Fitting a minibinder to a winged helix-turn-helix protein

The surface covered by this binder was a mostly helical patch, with a phenylalanine, a proline, a leucine and a valine forming its nonpolar part and charged side chains lying nearby. It belonged to a winged helix-turn-helix domain-containing protein from Hyphomicrobiales.

The target sequence, possibly a single domain of the protein: MSKLAIKRAFAIRNEKLTPCSRLVLVAICDEIEHDCALTCSISQNKIGRKVGVTHNTVARRVADLCELGYLTVTRQRDARGYQKTNIYRVNLPVGAEPSCDGGRS

The 77-residue starting binder: DDDDDIKAVKALMRIIIRYLGDKSKKYKELLEKLYDKFSTNGSAAAALDILLQIFEDALLSDNPKAFEKALKRALKN

Computed backbone of the complex, before any changes:
Amino acid sequence: MSKLAIKRAFAIRNEKLTPCSRLVLVAICDEIEHDCALTCSISQNKIGRKVGVTHNTVARRVADLCELGYLTVTRQRDARGYQKTNIYRVNLPVGAEPSCDGGRS
Amino acid sequence: DDDDDIKAVKALMRIIIRYLGDKSKKYKELLEKLYDKFSTNGSAAAALDILLQIFEDALLSDNPKAFEKALKRALKN
């Protein structure tokens, strides 16, 4: 558990970061073991059970977090080609910065 | 999405309580009152933003007394 990553996830000020997306981000931060690496490996089913939403909802919120720049996902496969759990890297700003006020692309 | 966002705010409040002072039902009750106050006139996202602004210093400091003080101040307004 990285308290630093969790605190930074709570400190984000971004109108595009929905409550559910923030919850998924915090849940990933809770799985980080080392403050210096800011990475973890966890299944989306486990994230869903941890926060009380379906794994499909988790997948959508992870995509949202990647688009916002808060998360990077690396897909893994084992030596036999079977899919392994993803590696998540959390990209957190030191200070909150407004990305866009009321605008849409 | 609104249902997911409402559930998410409640889960986030439980996580906040866990990291700030794990033992207090009073923090849970105060947070729920404050959420109800702010969500009456807005969305779950807006209520969460206000809650996080109120508790920013307390969350960053890991200080349960700062958290309780911010809760009490917010409930007066």

All structures and effects on binding described here were a model's predictions, presumably reasonable but never measured.

At the start, the binder's first helix laid A8, A11, L12, I15 and I16 across target F10, P19, C20, L23 and V26, while its R18 and Y19 met target D30. Its third helix added A45, L48, L52 and E56. Each variant was made from the best design so far, the baseline, and compared with it.

Upon N63→D, the complex was predicted to form less readily. This binder loop position had no steady contact with the target as either amide or acid, so the contacts did not explain the loss. N63 stayed.

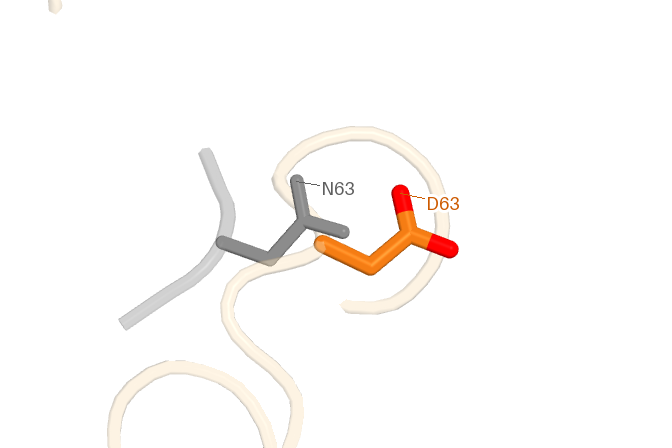
N63→D with the old binder overlaid on the new pose, the old side chain in gray and the new in orange; target residues, blue in other close-ups, are too distant to appear. Only one of the repeated predictions is pictured each time, with dashes for its possible hydrogen bonds; the description keeps to bonds found in a majority of the models.

Introduced into the baseline, L52→Q produced a loss in predicted binding and was dropped. In the third helix, leucine had rested against target F10 and R22, with a backbone hydrogen bond to R13. Glutamine touched target F10, P19 and R22 but lacked that bond, and the binder shifted, drawing its D5 and A8 away from target P19. A polar amide may have been a poor replacement for leucine in this arrangement.

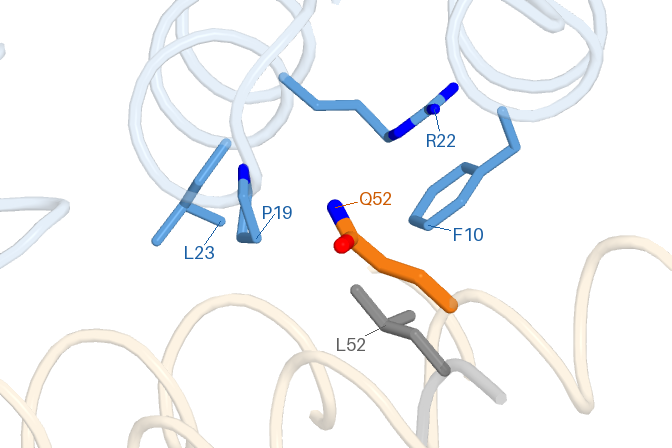
L52→Q beside target F10, P19, R22 and L23, with the old binder overlaid on the new pose.

The computed binding outcome for A45→V, L52→Y and L60→E together was a large loss. Binder A45 had sat against target P19, L52 against F10 and R22, and L60 had grazed K7. The variant could not be placed with confidence and was discarded. Crowding by the larger valine and tyrosine was plausible, but no single substitution could be blamed.

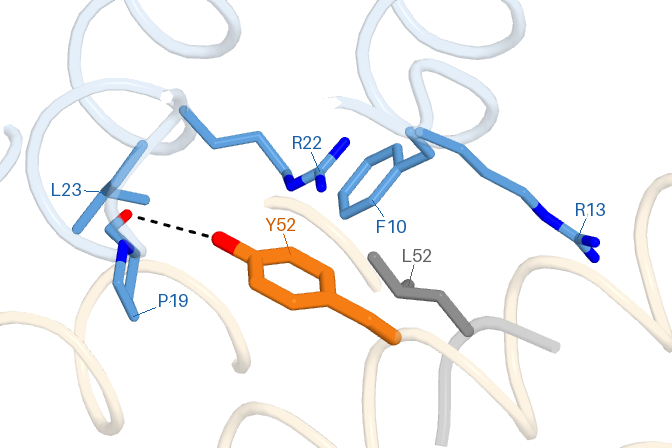
L52→Y with target F10, R13, P19, R22 and L23.

For D4→E, predicted binding improved on the baseline. Early in the first helix, aspartate had only brushed target C20 and T57. Glutamate lay against C20 and formed a salt bridge with target R61, probably because its extra methylene carried the same charge farther. E4 joined the baseline.

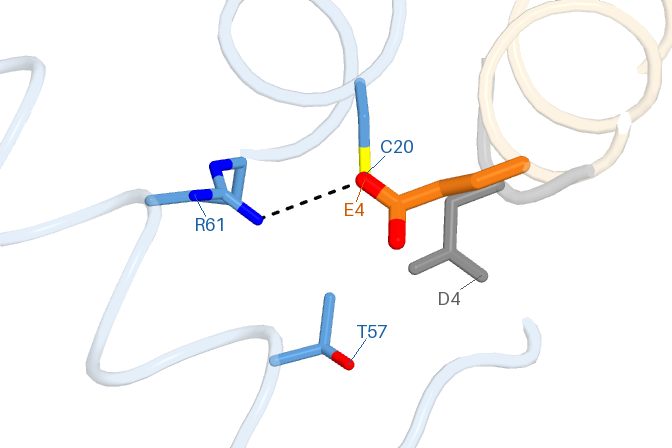
D4→E with target C20, T57 and R61.

The model said that A8→M, N41→K and E56→A together strengthened the interface. Binder A8 had touched target P19, C20 and L23; the longer methionine left P19 and reached V51 and V53. Binder E56, by then only marginally in contact with target R13, became an alanine against F10, while position 41 remained off the interface.

The binder also shifted. Its E4 exchanged target C20 and the R61 salt bridge for V53, its K7 and A11 met target G52 and V51, and its D5 left target P19. Wider nonpolar coverage may have driven the gain, though no substitution was tested alone. All three were carried forward.

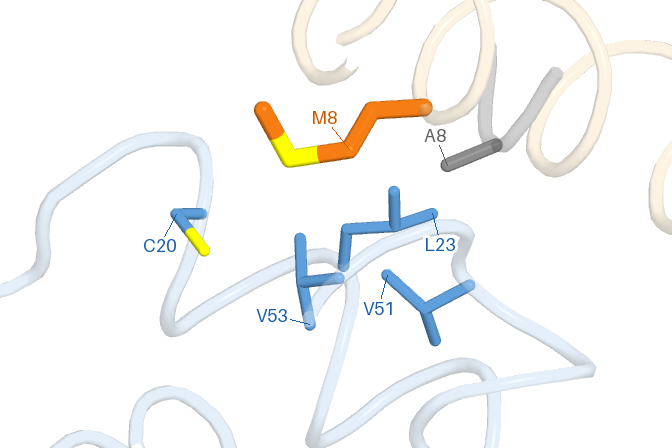
A8→M among target C20, L23, V51 and V53, with the old binder overlaid on the new pose.

Carrying L59→Q and L60→Y, the binder was expected to bind far less readily. These third-helix leucines had covered target F10 and A11, respectively, and neither replacement held a steady contact. Binder I16, Y19 and D49 lost contacts too, suggesting that this end of the helix helped seat the rest. Both leucines stayed.

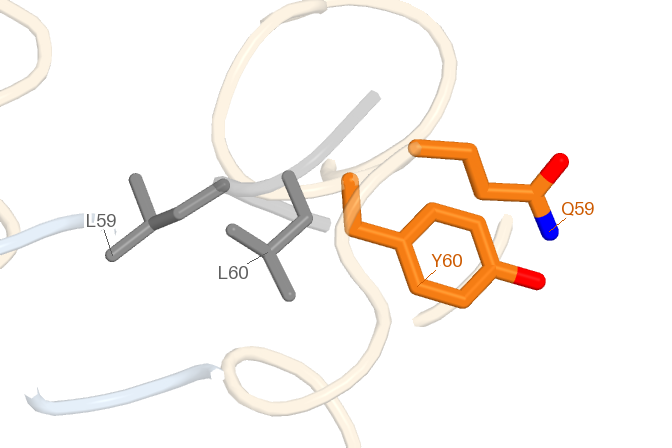
L59→Q and L60→Y, with the old binder overlaid on the new pose and no target residue near enough to draw.

Upon E4→K and I15→E, the modelled complex formed far less readily, and the pair was rejected. Binder E4 had touched target V53, and I15 had lain against V26, A27 and K50. No reliable pose emerged afterward. Putting an acid on a largely nonpolar patch near target D30 was a likely cost, although the charge reversal at position 4 could also have mattered.

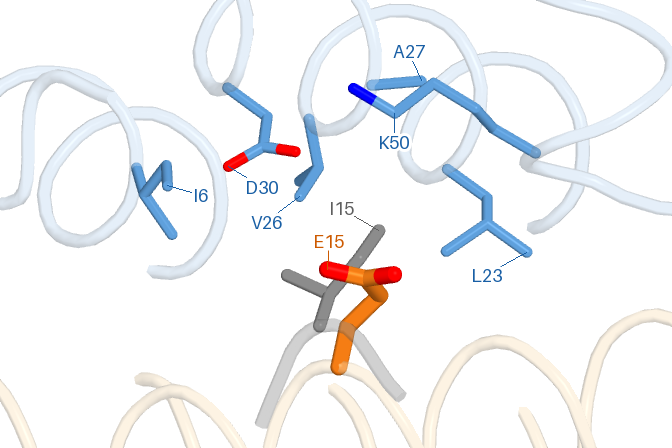
I15→E with target I6, L23, V26, A27, D30 and K50.

Introduced alone, A56→I produced a large loss in predicted binding. Both side chains touched target F10, and the only contact lost was between binder Y19 and target K7, which hardly explained so big a drop. A bulky, branched residue may have kept the third helix from settling closely. Alanine was retained.

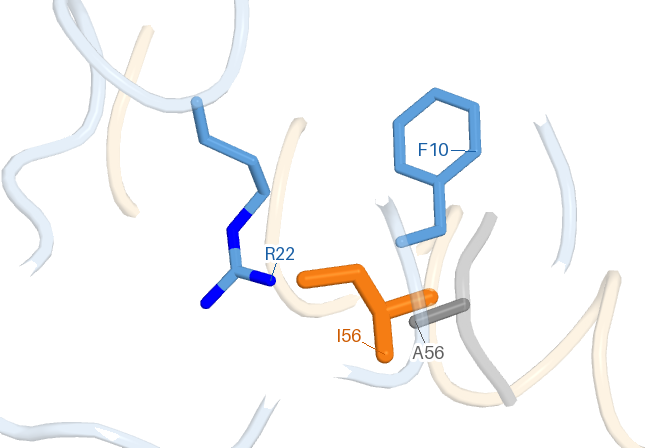
A56→I beside target F10 and R22.

The predicted outcome for E4→D, I15→L and Y19→F, set against the baseline, was a loss. The shorter aspartate gave up target V53 and only skimmed G52. Leucine kept target V26 but traded A27 and K50 for D30, while phenylalanine preserved tyrosine's contacts near the target's N-terminus. Reach and shape seemed to matter even among similar residues, though the causes could not be separated. None was kept.

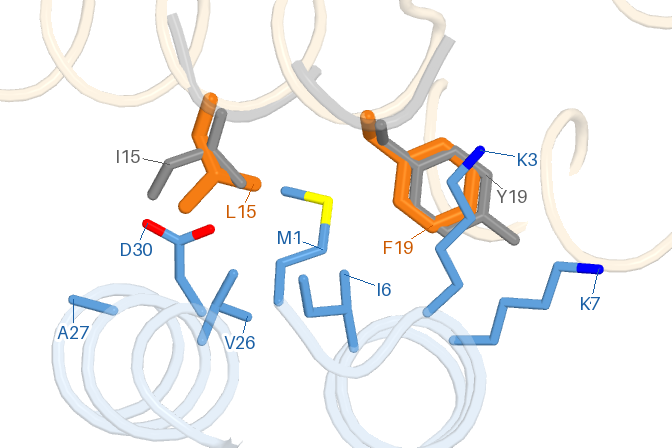
Y19→F and I15→L with target M1, K3, I6, K7, V26, A27 and D30.

For D49→W, computed binding deteriorated, so aspartate stayed. This third-helix position touched target P19 before and after, while binder Y19 lost target K7. The large indole found no new partner, and apparently added bulk without a better fit.

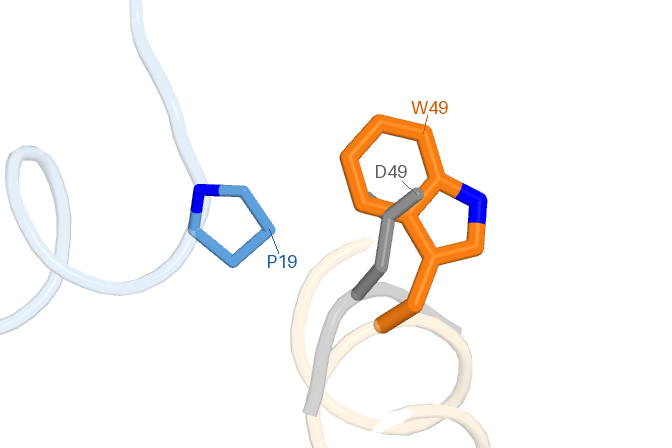
D49→W next to target P19.

According to the model, Y19→R, L48→V and A56→K greatly weakened the interface. Binder Y19 had covered target M1, K3, I6 and K7, L48 had met P19, and A56 had met F10. The variant had no dependable placement and was set aside. Arginine near the target's lysines, a shortened side chain at 48 and a long, charged one at 56 were all possible causes.

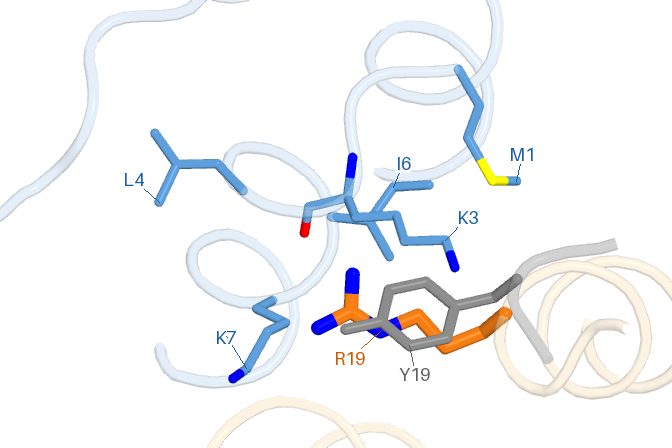
Y19→R near target M1, K3, L4, I6 and K7, with the variant overlaid on the earlier design's pose.

With Y19→W and L52→I, the binder was predicted to bind less readily. Tryptophan added a hydrogen bond to the backbone of target K3 but lost K7. Isoleucine kept leucine's target neighbors F10, P19 and R22, yet binder F55 came away from F10. The extra bond apparently did not make up for the altered packing, and the baseline stood.

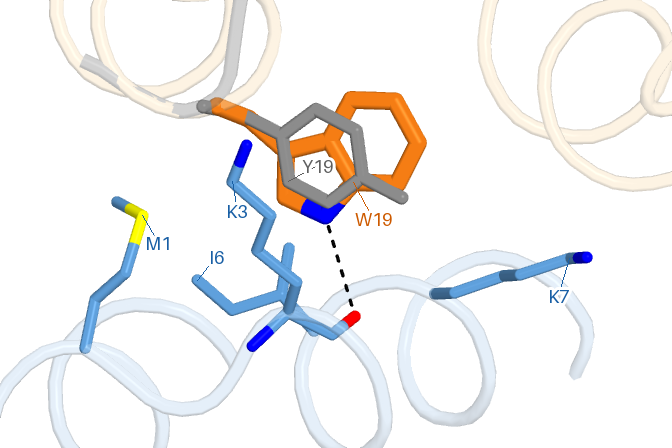
Y19→W with target M1, K3, I6 and K7.

Upon L12→M, R14→P and R18→A, the complex was expected to form far less readily. Binder L12 had touched target F10 and L23, R14 had grazed K50, and R18 had made a salt bridge with D30. No convincing pose remained, and the variant was dropped. Proline lacks the backbone hydrogen that a helix needs, and alanine cannot form a salt bridge, so either could have contributed.

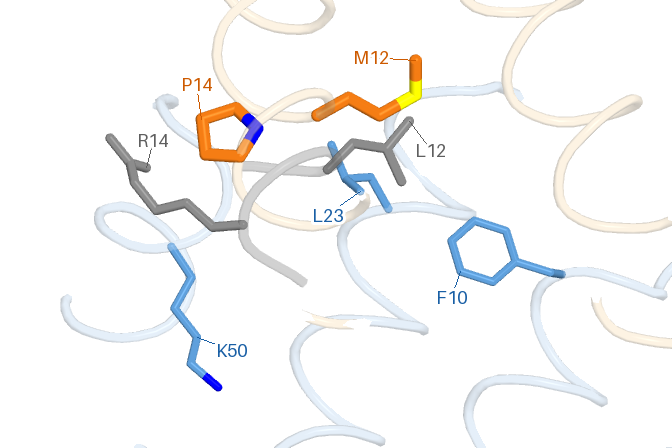
L12→M and R14→P with target F10, L23 and K50.

Placed in the baseline, L12→I produced a loss in modelled binding. Both isomers touched target F10 and L23, so the contacts offered no explanation. Isoleucine branches closer to the backbone and may have suited the first helix less well. Leucine remained.

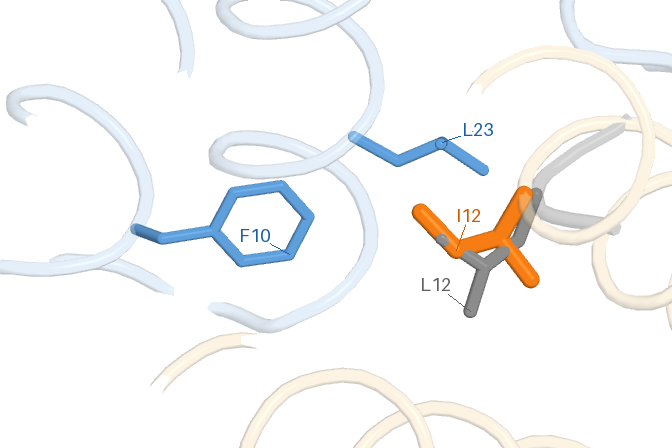
L12→I against target F10 and L23.

The computed outcome for D5→G, K23→E and K28→R was roughly a wash. None of these binder positions, in the first and second helices, held the target steadily before or after, which probably explained their tolerance. Binder L60 picked up target K7, but the baseline was not replaced.

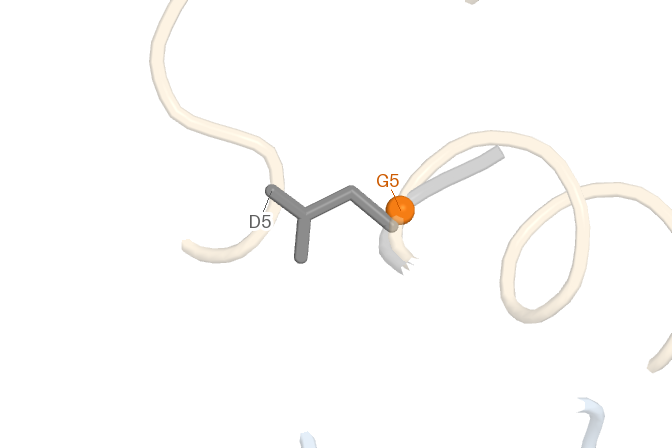
D5→G, with no target residue close enough to draw.

For Y19→E and L60→I, predicted binding deteriorated sharply. Tyrosine had lain across the target's N-terminal residues and leucine against target A11, whereas the variant could not be positioned reliably. Although an acid might seem a good match for target K3 and K7, lysines also offer long nonpolar stems, and a ring may have used those better. The effect of L60→I was not isolated, and neither substitution was kept.

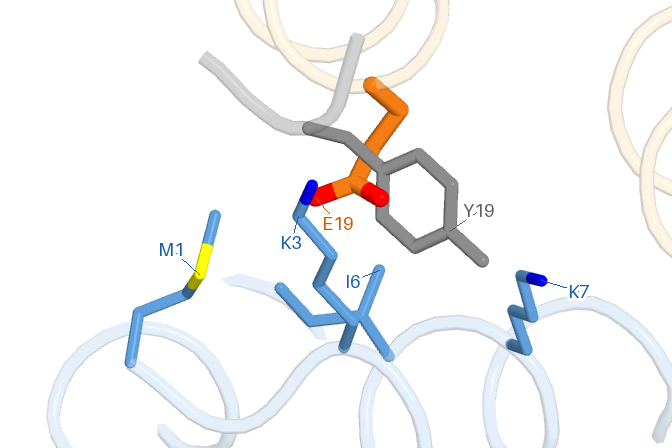
Y19→E with target M1, K3, I6 and K7.

The model said that F38→W with L52→Q strengthened the interface, and both entered the baseline. Position 38, in the second helix, had no steady target contact either way. Glutamine kept leucine's packing against target F10, P19 and R22 and added hydrogen bonds to R22 and the P19 backbone. Target K7 gained binder L59 and lost Y19, while binder I16 left target F10.

The same glutamine had lowered predicted binding in the starting design, where it made neither hydrogen bond. The intervening substitutions, or W38 acting within the binder, may have positioned its amide to find partners.

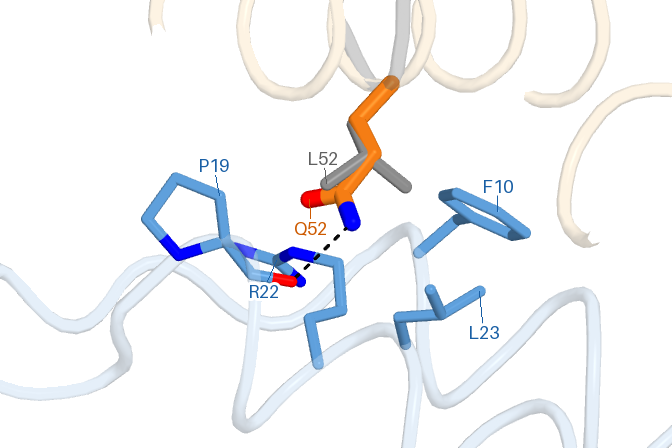
L52→Q with target F10, P19, R22 and L23.

Carrying Y27→P, the binder was predicted to bind about as before. This second-helix position had no steady target contact with either residue, though binder L60 lost target A11. Any distortion from proline seemed to matter little here, and the substitution was not adopted.

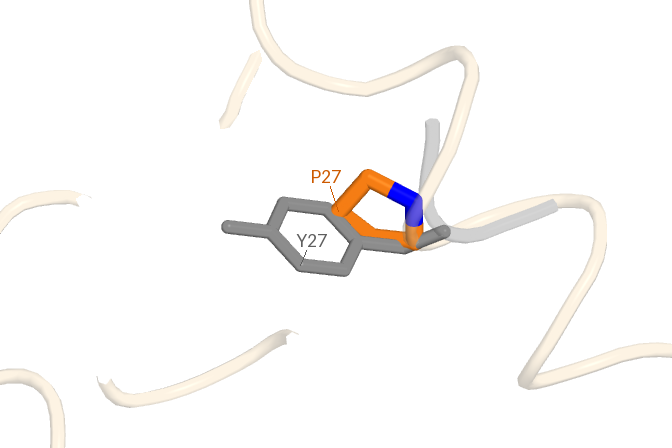
Y27→P, with no target residue within drawing distance.

The best design overall combined D4→E, A8→M, F38→W, N41→K, L52→Q and E56→A. It was predicted to bind far better than the start, with a confidently modelled interface.

Its sequence: DDDEDIKMVKALMRIIIRYLGDKSKKYKELLEKLYDKWSTKGSAAAALDILQQIFADALLSDNPKAFEKALKRALKN

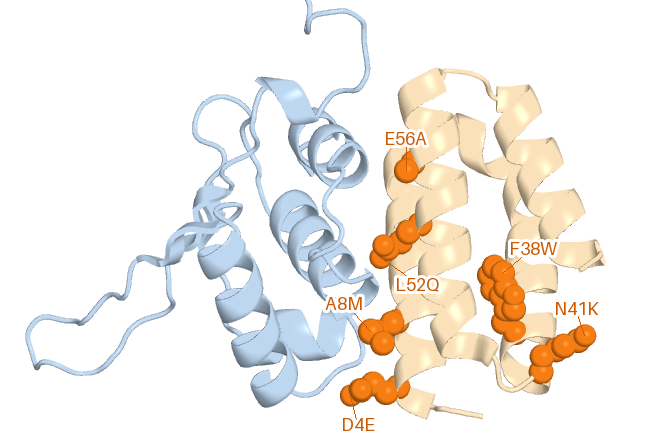
The whole final complex, with the target in pale blue, the binder in pale orange and side chains that differ from the start as orange spheres.

Along the binder's first helix, the predictions favored a nonpolar strip: methionine at 8 spanning target C20, L23, V51 and V53, alanine at 11 on V51, leucine at 12 on L23, and isoleucine at 15 on V26 and A27. Flanking it, they favored glutamate over aspartate at 4, arginine at 18 paired with target D30, and tyrosine at 19 against target M1, K3 and I6.

Along the third helix, they favored surrounding target F10 with F55, a small A56 and L59, while L48 and D49 met target P19 and L60 met target A11. Glutamine at 52 was favored only in the setting where it could hydrogen-bond to target P19 and R22.

The predictions argued most directly against extra bulk at binder positions 49 and 56, isoleucine at 12 and aspartate at 63. Less certainly, because these came with other substitutions, they disfavored charge at 15 or 19, proline at 14, and replacing the leucines at 59 and 60.